Antibody Fv mutants against a RelE/ParE family toxin

The target is a RelE/ParE family toxin from a type II toxin-antitoxin system of Pseudidiomarina. Its site is mostly helical, with both hydrophobic and charged side chains. All structures and binding effects here are model predictions, not experimental findings.

Target sequence: MTTIVNYSDSFISQLDAEFNYLRKKVGSRASSEWLAQIMKRFETKVKPFPLSCPRCDEAMVLGYDNYYEYIDAKSQCRVIYRFNEQVTALLFIRTRQDLRDQLFQLVLMSP

Starting Fv, numbered sequentially along each chain: VH: QVQLVQSGAEVKKPGASVKVSCKASGYSFNASNIHWVRQAPGQGLEWMGYIALRNGNTKYNEKFKGKATMTSDTSASTAYMELSSLRSDDTAVYYCARSSWVMSELLYWGQGTTVTVSS VL: DIVMTQSPSTLSASVGDRVTITCKASQSINKKLAWYQQKPGKAPKLLISDADILDSGVPSRFSGSGSGTEFTLTISSLQPDDFATYFCQQYKSFPLTFGQGTKLEIK

At the start, heavy Trp101 lies against target Ile12, Leu15, Asp16, Phe19 and Leu35. Heavy Glu105 and light Asp50 form salt bridges with target Arg23. Each mutant is made from the best design so far and compared with it.

Is light aspartate 55 to serine a gain or a loss for binding?

Prediction: Seemingly a loss, so aspartate stays. In CDR-L2, Asp55 forms a salt bridge with target Arg29 and hydrogen-bonds to its backbone. Neutral serine probably cannot replace that carboxylate, though the mutant has no reliable pose to check.

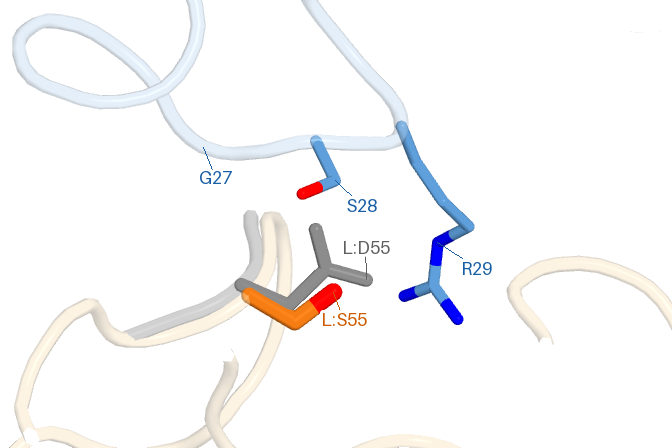
Light aspartate 55 to serine, overlaid on the earlier pose near target Ser28 and Arg29, with the old side chain gray, the new orange and target residues blue. Only one of the repeated predictions is pictured each time, with dashes for its possible hydrogen bonds; the text goes by what most predictions agree on, which may be fewer bonds.

Is the effect of light serine 49 to glutamate on affinity positive, negative, or null?

Prediction: Positive, and the edit is kept. This framework serine hydrogen-bonds to target Ser28. Glutamate does too, while also reaching that residue's backbone and forming a salt bridge with target Arg23. These additions apparently outweigh a lost hydrogen bond between heavy Tyr108 and target Glu33.

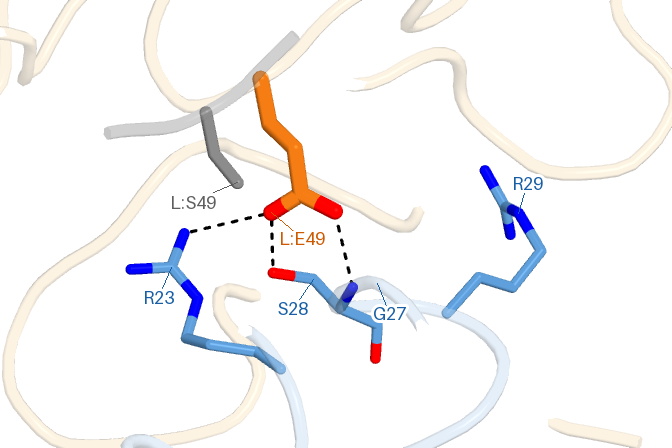
Light serine 49 to glutamate, with target Arg23 and Ser28.

How does heavy tryptophan 101 to isoleucine affect recognition of the target?

Prediction: Recognition looks essentially the same, and tryptophan stays. The smaller CDR-H3 side chain retains target Asp16 and Phe19 but gives up Leu15 and Leu35. The contacts do not explain why this costs so little.

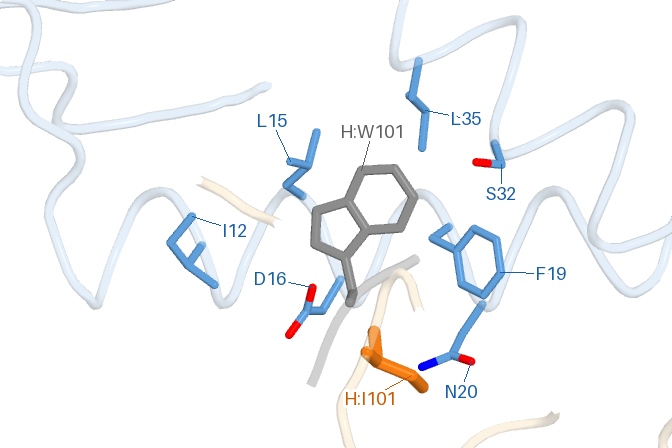
Heavy tryptophan 101 to isoleucine, with target Leu15, Asp16, Phe19 and Leu35.

Does binding gain or lose from heavy leucine 107 to phenylalanine?

Prediction: It seemingly loses, so leucine stays. Leu107 in CDR-H3 rests against target Ser28, and its backbone hydrogen-bonds to target Arg29. A rigid ring may crowd this spot, but the mutant's placement is uncertain.

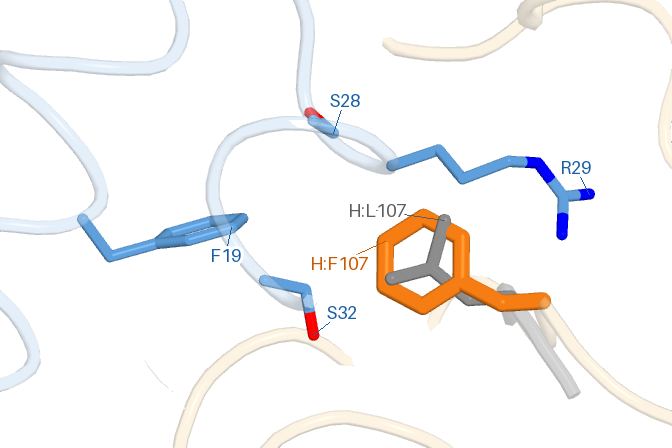
Heavy leucine 107 to phenylalanine, with target Ser28 and Arg29.

What is the effect on affinity of heavy asparagine 30 to serine with heavy serine 100 to phenylalanine?

Prediction: Negative, and neither is kept. In CDR-H1, position 30 loses a hydrogen bond to the backbone of target Val5. In CDR-H3, position 100 trades a hydrogen bond to target Ser32 for contact with Leu35, while heavy Trp101 loses target Leu15 and Leu35. The neighbouring rings may compete, but either edit could be responsible.

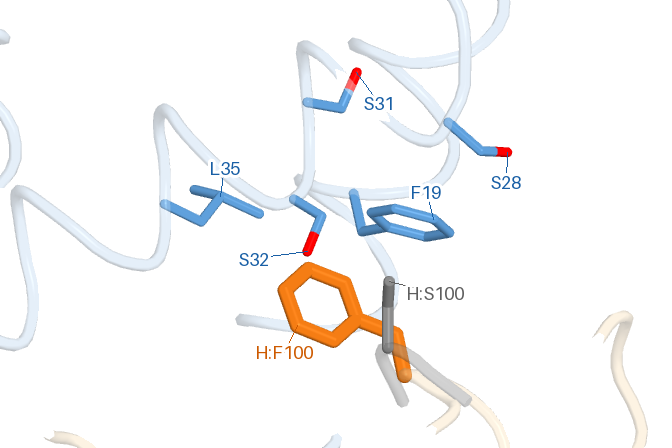
Heavy serine 100 to phenylalanine, with target Phe19, Ser32 and Leu35.

How does recognition respond to heavy methionine 103 to serine with light glutamate 49 to serine?

Prediction: Recognition improves, and both edits carry forward. Met103 in CDR-H3 has no lasting target contact, whereas serine meets target Phe19. Light position 49 gives up its salt bridge but still hydrogen-bonds to target Ser28. The pose shifts, moving heavy Trp101 from target Phe19 and Leu35 toward Tyr7 and adding CDR-H1 contacts with target Ala36 and Lys40. This reseating may explain the gain, which cannot be assigned to either edit alone.

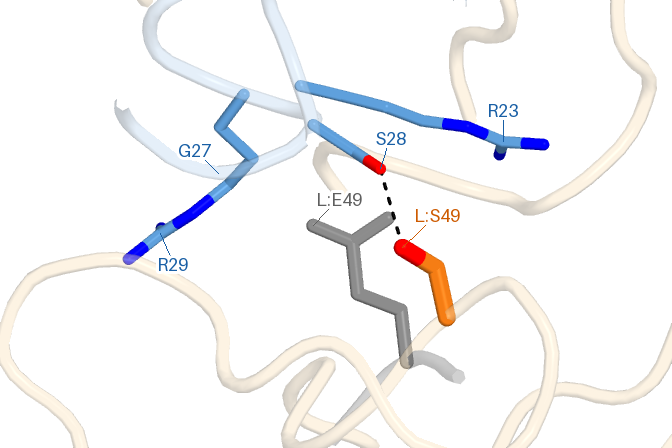
Light glutamate 49 to serine, with target Arg23 and Ser28.

Is heavy tryptophan 101 to tyrosine with heavy serine 103 to phenylalanine a gain or a loss for binding?

Prediction: Seemingly a large loss, and both are dropped. Heavy Trp101 now lies against target Tyr7, Ile12, Leu15 and Met39, and heavy Ser103 against target Phe19. A more polar ring at 101 and added bulk at 103 could upset that fit, but no dependable pose shows how.

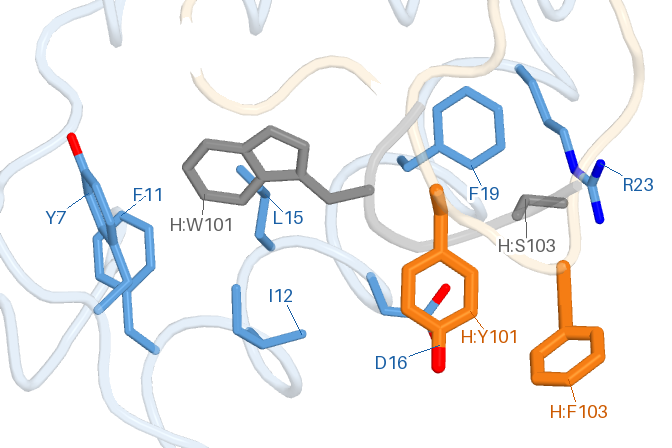
Heavy tryptophan 101 to tyrosine and serine 103 to phenylalanine, overlaid on the earlier pose near target Tyr7, Leu15 and Phe19.

Is the effect on affinity of heavy tryptophan 101 to lysine with light serine 49 to aspartate positive, negative, or null?

Prediction: Strongly negative, so neither is kept. As the pose shifts, lysine leaves target Tyr7, Leu15 and Met39 for the polar Ser13 and Asp16, and heavy Val102 loses target Leu15 and Phe19. Light Asp49 gains a salt bridge with target Arg23, which probably cannot repay the lost hydrophobic contact.

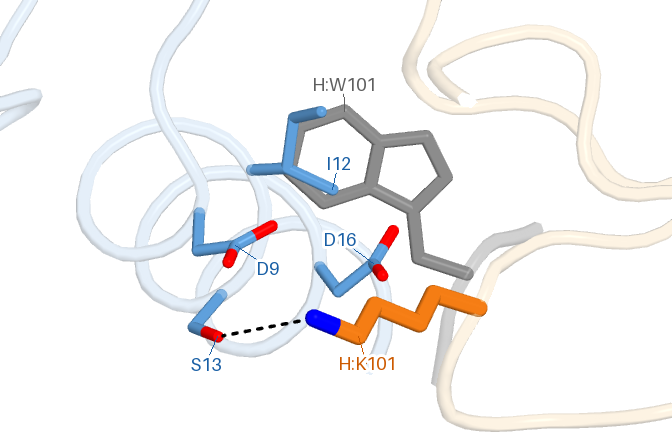
Heavy tryptophan 101 to lysine, with the old binder overlaid on the new pose near target Ile12, Ser13 and Asp16.

What happens to recognition with heavy serine 100 to phenylalanine and light aspartate 55 to glutamate?

Prediction: Recognition improves, and both are kept. Where heavy Ser100 only grazes target Ser32, phenylalanine nestles among target Leu15, Phe19, Ser32, Leu35 and Ala36. The earlier movement of heavy Trp101 may have made room for it. Light Glu55 lacks aspartate's salt bridge but hydrogen-bonds to the backbone of target Ser28 as well as Arg29. Either edit may contribute.

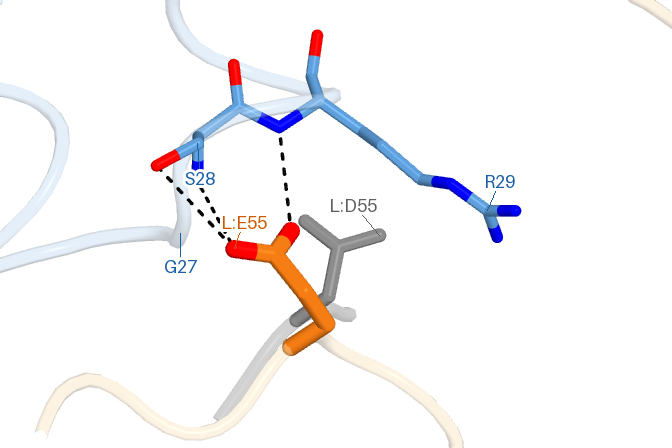
Light aspartate 55 to glutamate, with target Gly27, Ser28 and Arg29.

Is heavy asparagine 30 to serine, on its own, a gain or a loss for binding?

Prediction: Seemingly neither, so asparagine stays. It has no persistent target contact in this design, and serine only brushes target Glu43, so little appears to be at stake.

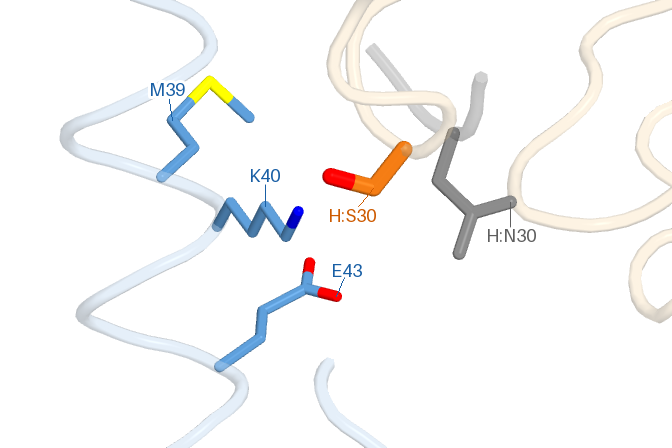
Heavy asparagine 30 to serine, with target Met39, Lys40 and Glu43.

What is the effect of heavy alanine 31 to serine on affinity?

Prediction: Essentially null, and alanine stays. Either small residue at this CDR-H1 position touches target Ala36, and the hydroxyl adds no hydrogen bond to the target. Heavy Trp101 loses target Met39 at no evident cost.

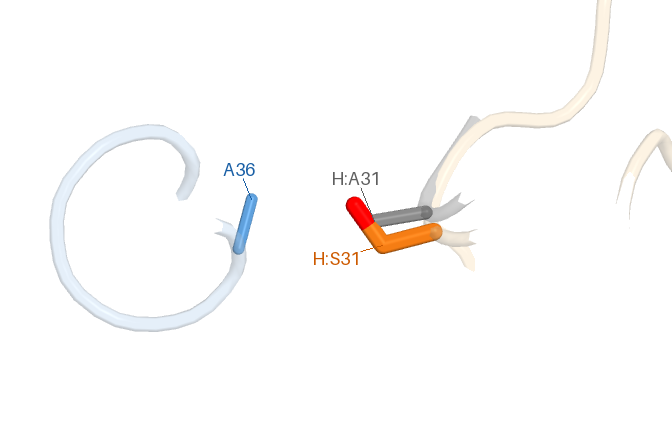
Heavy alanine 31 to serine, with target Ala36.

How does heavy tryptophan 101 to isoleucine affect recognition in the present background?

Prediction: Recognition improves, and isoleucine is kept. It gives up target Tyr7 and Phe11 but holds Ile12, Leu15 and Met39, while heavy Ser28 and Asn30 gain hydrogen bonds to target Glu43. The same edit makes no difference in the earlier background. With the shifted pose and heavy Phe100 alongside, a smaller hydrophobic residue may let CDR-H1 settle closer.

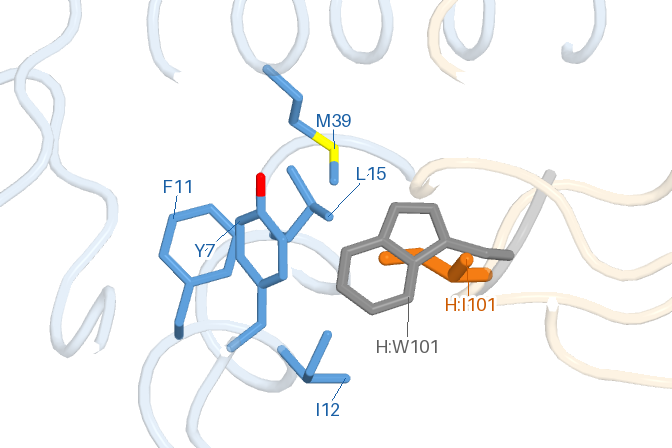
Heavy tryptophan 101 to isoleucine, with target Tyr7, Ile12, Leu15 and Met39.

Does binding gain or lose from heavy glycine 26 to leucine with light glutamate 55 to tyrosine?

Prediction: It seemingly loses, and both are dropped. In CDR-H1, leucine forfeits glycine's backbone hydrogen bond to target Gln37. Tyrosine hydrogen-bonds to target Arg29 but lacks glutamate's bonds to the backbone of target Ser28 and Arg29. Either loss could account for the result.

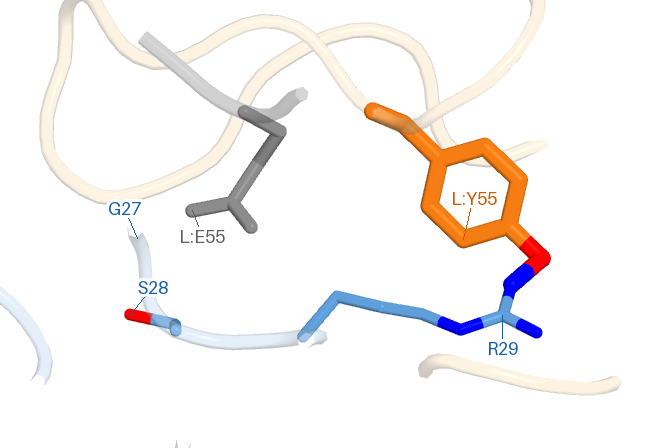
Light glutamate 55 to tyrosine, with target Gly27, Ser28 and Arg29.

Is the effect of light serine 49 to histidine on affinity positive, negative, or null?

Prediction: Negative, so serine stays. Histidine preserves the hydrogen bond to target Ser28 and adds contact with Arg23 and Gly27. However, light Asp50 no longer rests against target Arg23, nor heavy Ile101 against target Met39. Since flexible, acidic glutamate helps here in an earlier design, the trouble may be a rigid ring with no negative charge.

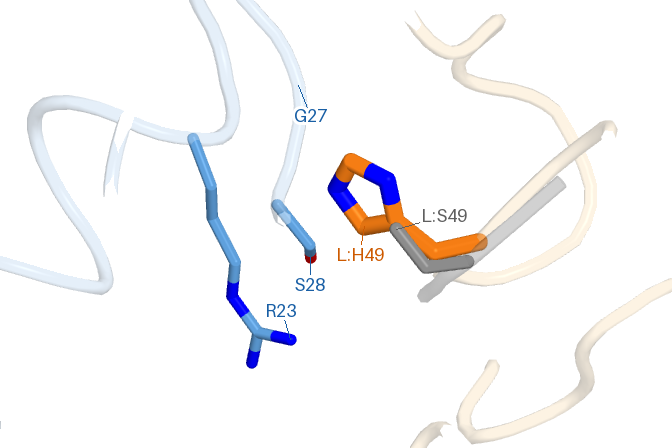
Light serine 49 to histidine, with target Arg23, Gly27 and Ser28.

How does recognition respond to heavy valine 102 to tryptophan?

Prediction: Recognition suffers, and valine stays. This CDR-H3 valine covers target Leu15, Asp16 and Phe19. Tryptophan also reaches target Ser32, Leu35, Ala36 and Met39, but the pose shifts and heavy Ser28 loses target Lys40 and Glu43. The ring probably competes for surface that heavy Phe100 already covers.

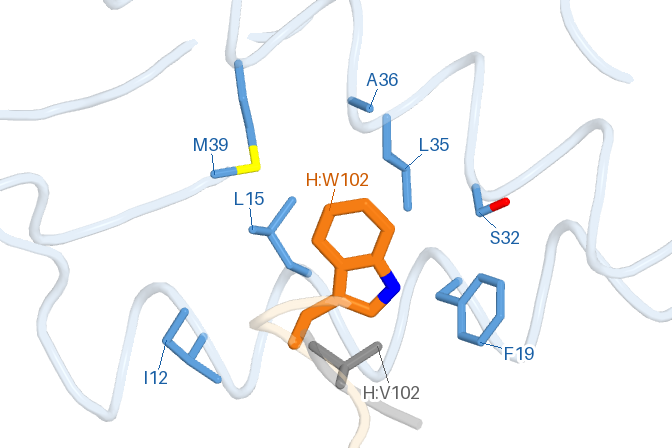
Heavy valine 102 to tryptophan, with target Leu15, Phe19, Leu35 and Met39.

Is heavy tyrosine 27 to glutamine with heavy serine 103 to phenylalanine a gain or a loss for binding?

Prediction: Seemingly a loss, so neither is kept. In CDR-H1, glutamine retains tyrosine's contacts with target Glu33 and Ala36. Heavy position 103 loses target Phe19, and heavy Ile101 loses target Leu15. Bulk at 103 may be unhelpful, as methionine also finds no steady partner there, but no mutant isolates it.

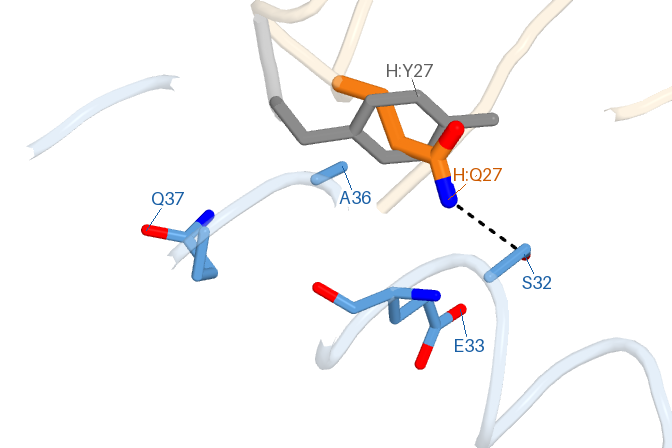
Heavy tyrosine 27 to glutamine, with target Glu33 and Ala36.

What is the effect on affinity of heavy phenylalanine 100 to leucine with light serine 56 to asparagine?

Prediction: Negative, and both are dropped. Leucine keeps target Phe19 and Ser32 but loses Leu15, Leu35, Ala36 and Met39. In CDR-L2, position 56 keeps its backbone hydrogen bond to target Arg29 and gains a bond to the backbone of target Val26. Poorer filling at heavy 100 is a plausible cause, though the edits are not separated.

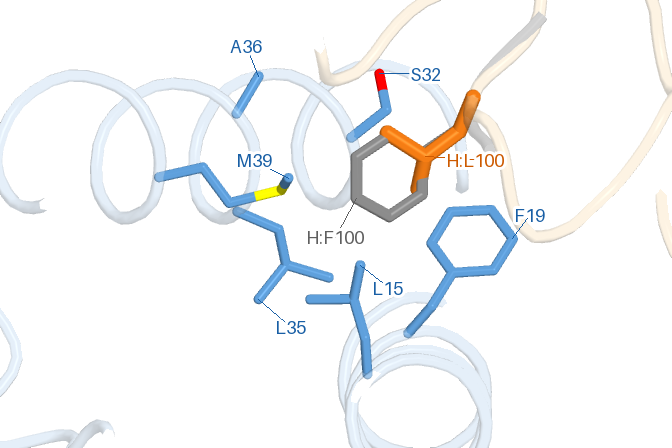
Heavy phenylalanine 100 to leucine, with target Leu15, Phe19, Leu35 and Met39.

What happens to recognition with heavy alanine 31 to methionine and heavy phenylalanine 100 to histidine?

Prediction: Recognition suffers greatly, and neither is kept. Histidine retains only target Leu15 and Ser32, while methionine exchanges target Ala36 for Tyr7. Heavy Ser28 and Asn30 both lose target Glu43. A polar ring may suit the hydrophobic patch poorly, and the long methionine may displace CDR-H1.

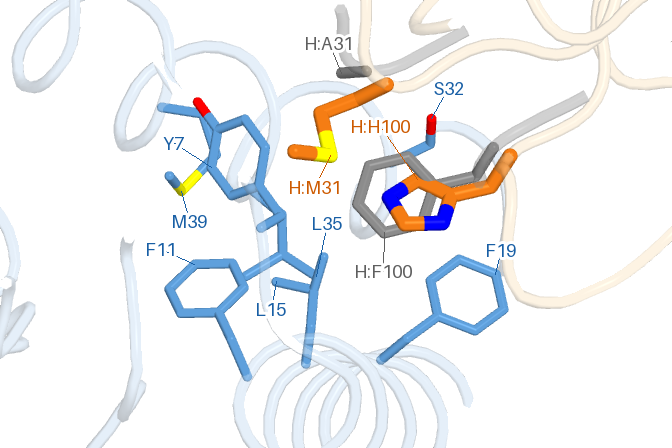
Heavy phenylalanine 100 to histidine and alanine 31 to methionine, with target Tyr7, Leu15, Phe19 and Met39.

The best design overall carries heavy serine 100 to phenylalanine, heavy tryptophan 101 to isoleucine, heavy methionine 103 to serine and light aspartate 55 to glutamate. It is predicted to bind far better than the start, with a confidently modelled interface.

Final Fv: VH: QVQLVQSGAEVKKPGASVKVSCKASGYSFNASNIHWVRQAPGQGLEWMGYIALRNGNTKYNEKFKGKATMTSDTSASTAYMELSSLRSDDTAVYYCARSFIVSSELLYWGQGTTVTVSS VL: DIVMTQSPSTLSASVGDRVTITCKASQSINKKLAWYQQKPGKAPKLLISDADILESGVPSRFSGSGSGTEFTLTISSLQPDDFATYFCQQYKSFPLTFGQGTKLEIK

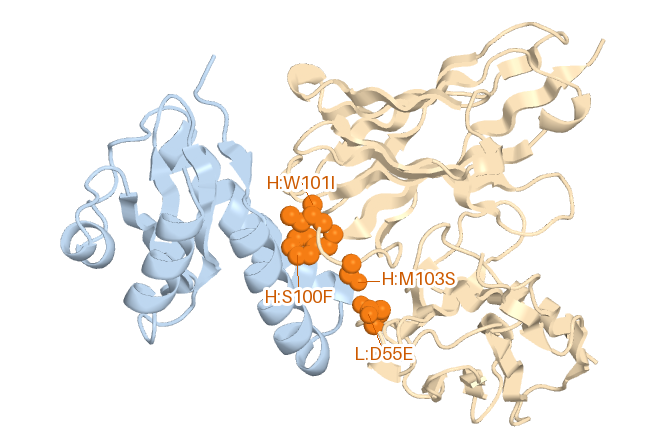
The whole final complex, with the target pale blue, the binder pale orange and side chains that differ from the start as orange spheres.

The predictions favor a CDR-H3 that fits the hydrophobic patch around target Leu15, Phe19, Leu35 and Met39 as a unit. That means a nonpolar aromatic ring at heavy 100, compact branched side chains at 101 and 102, and a small residue at 103. Beside it, heavy Ala31 offers a small side chain to target Ala36, and the polar heavy Ser28 and Asn30 hydrogen-bond to target Glu43.

Around target Arg23, Ser28 and Arg29, the predictions favor acids and hydrogen-bond partners: heavy Glu105 and light Asp50 for salt bridges, a carboxylate at light 55 for the target backbone, and serine at light 49 in the final pose. They disfavor rings at heavy 102, heavy 107 and light 49. Paired edits also caution against lysine at heavy 101, leucine or histidine at heavy 100, and bulk at heavy 103. Avoid enlarging a side chain just to touch more of the target, since its neighbours may lose more than it gains.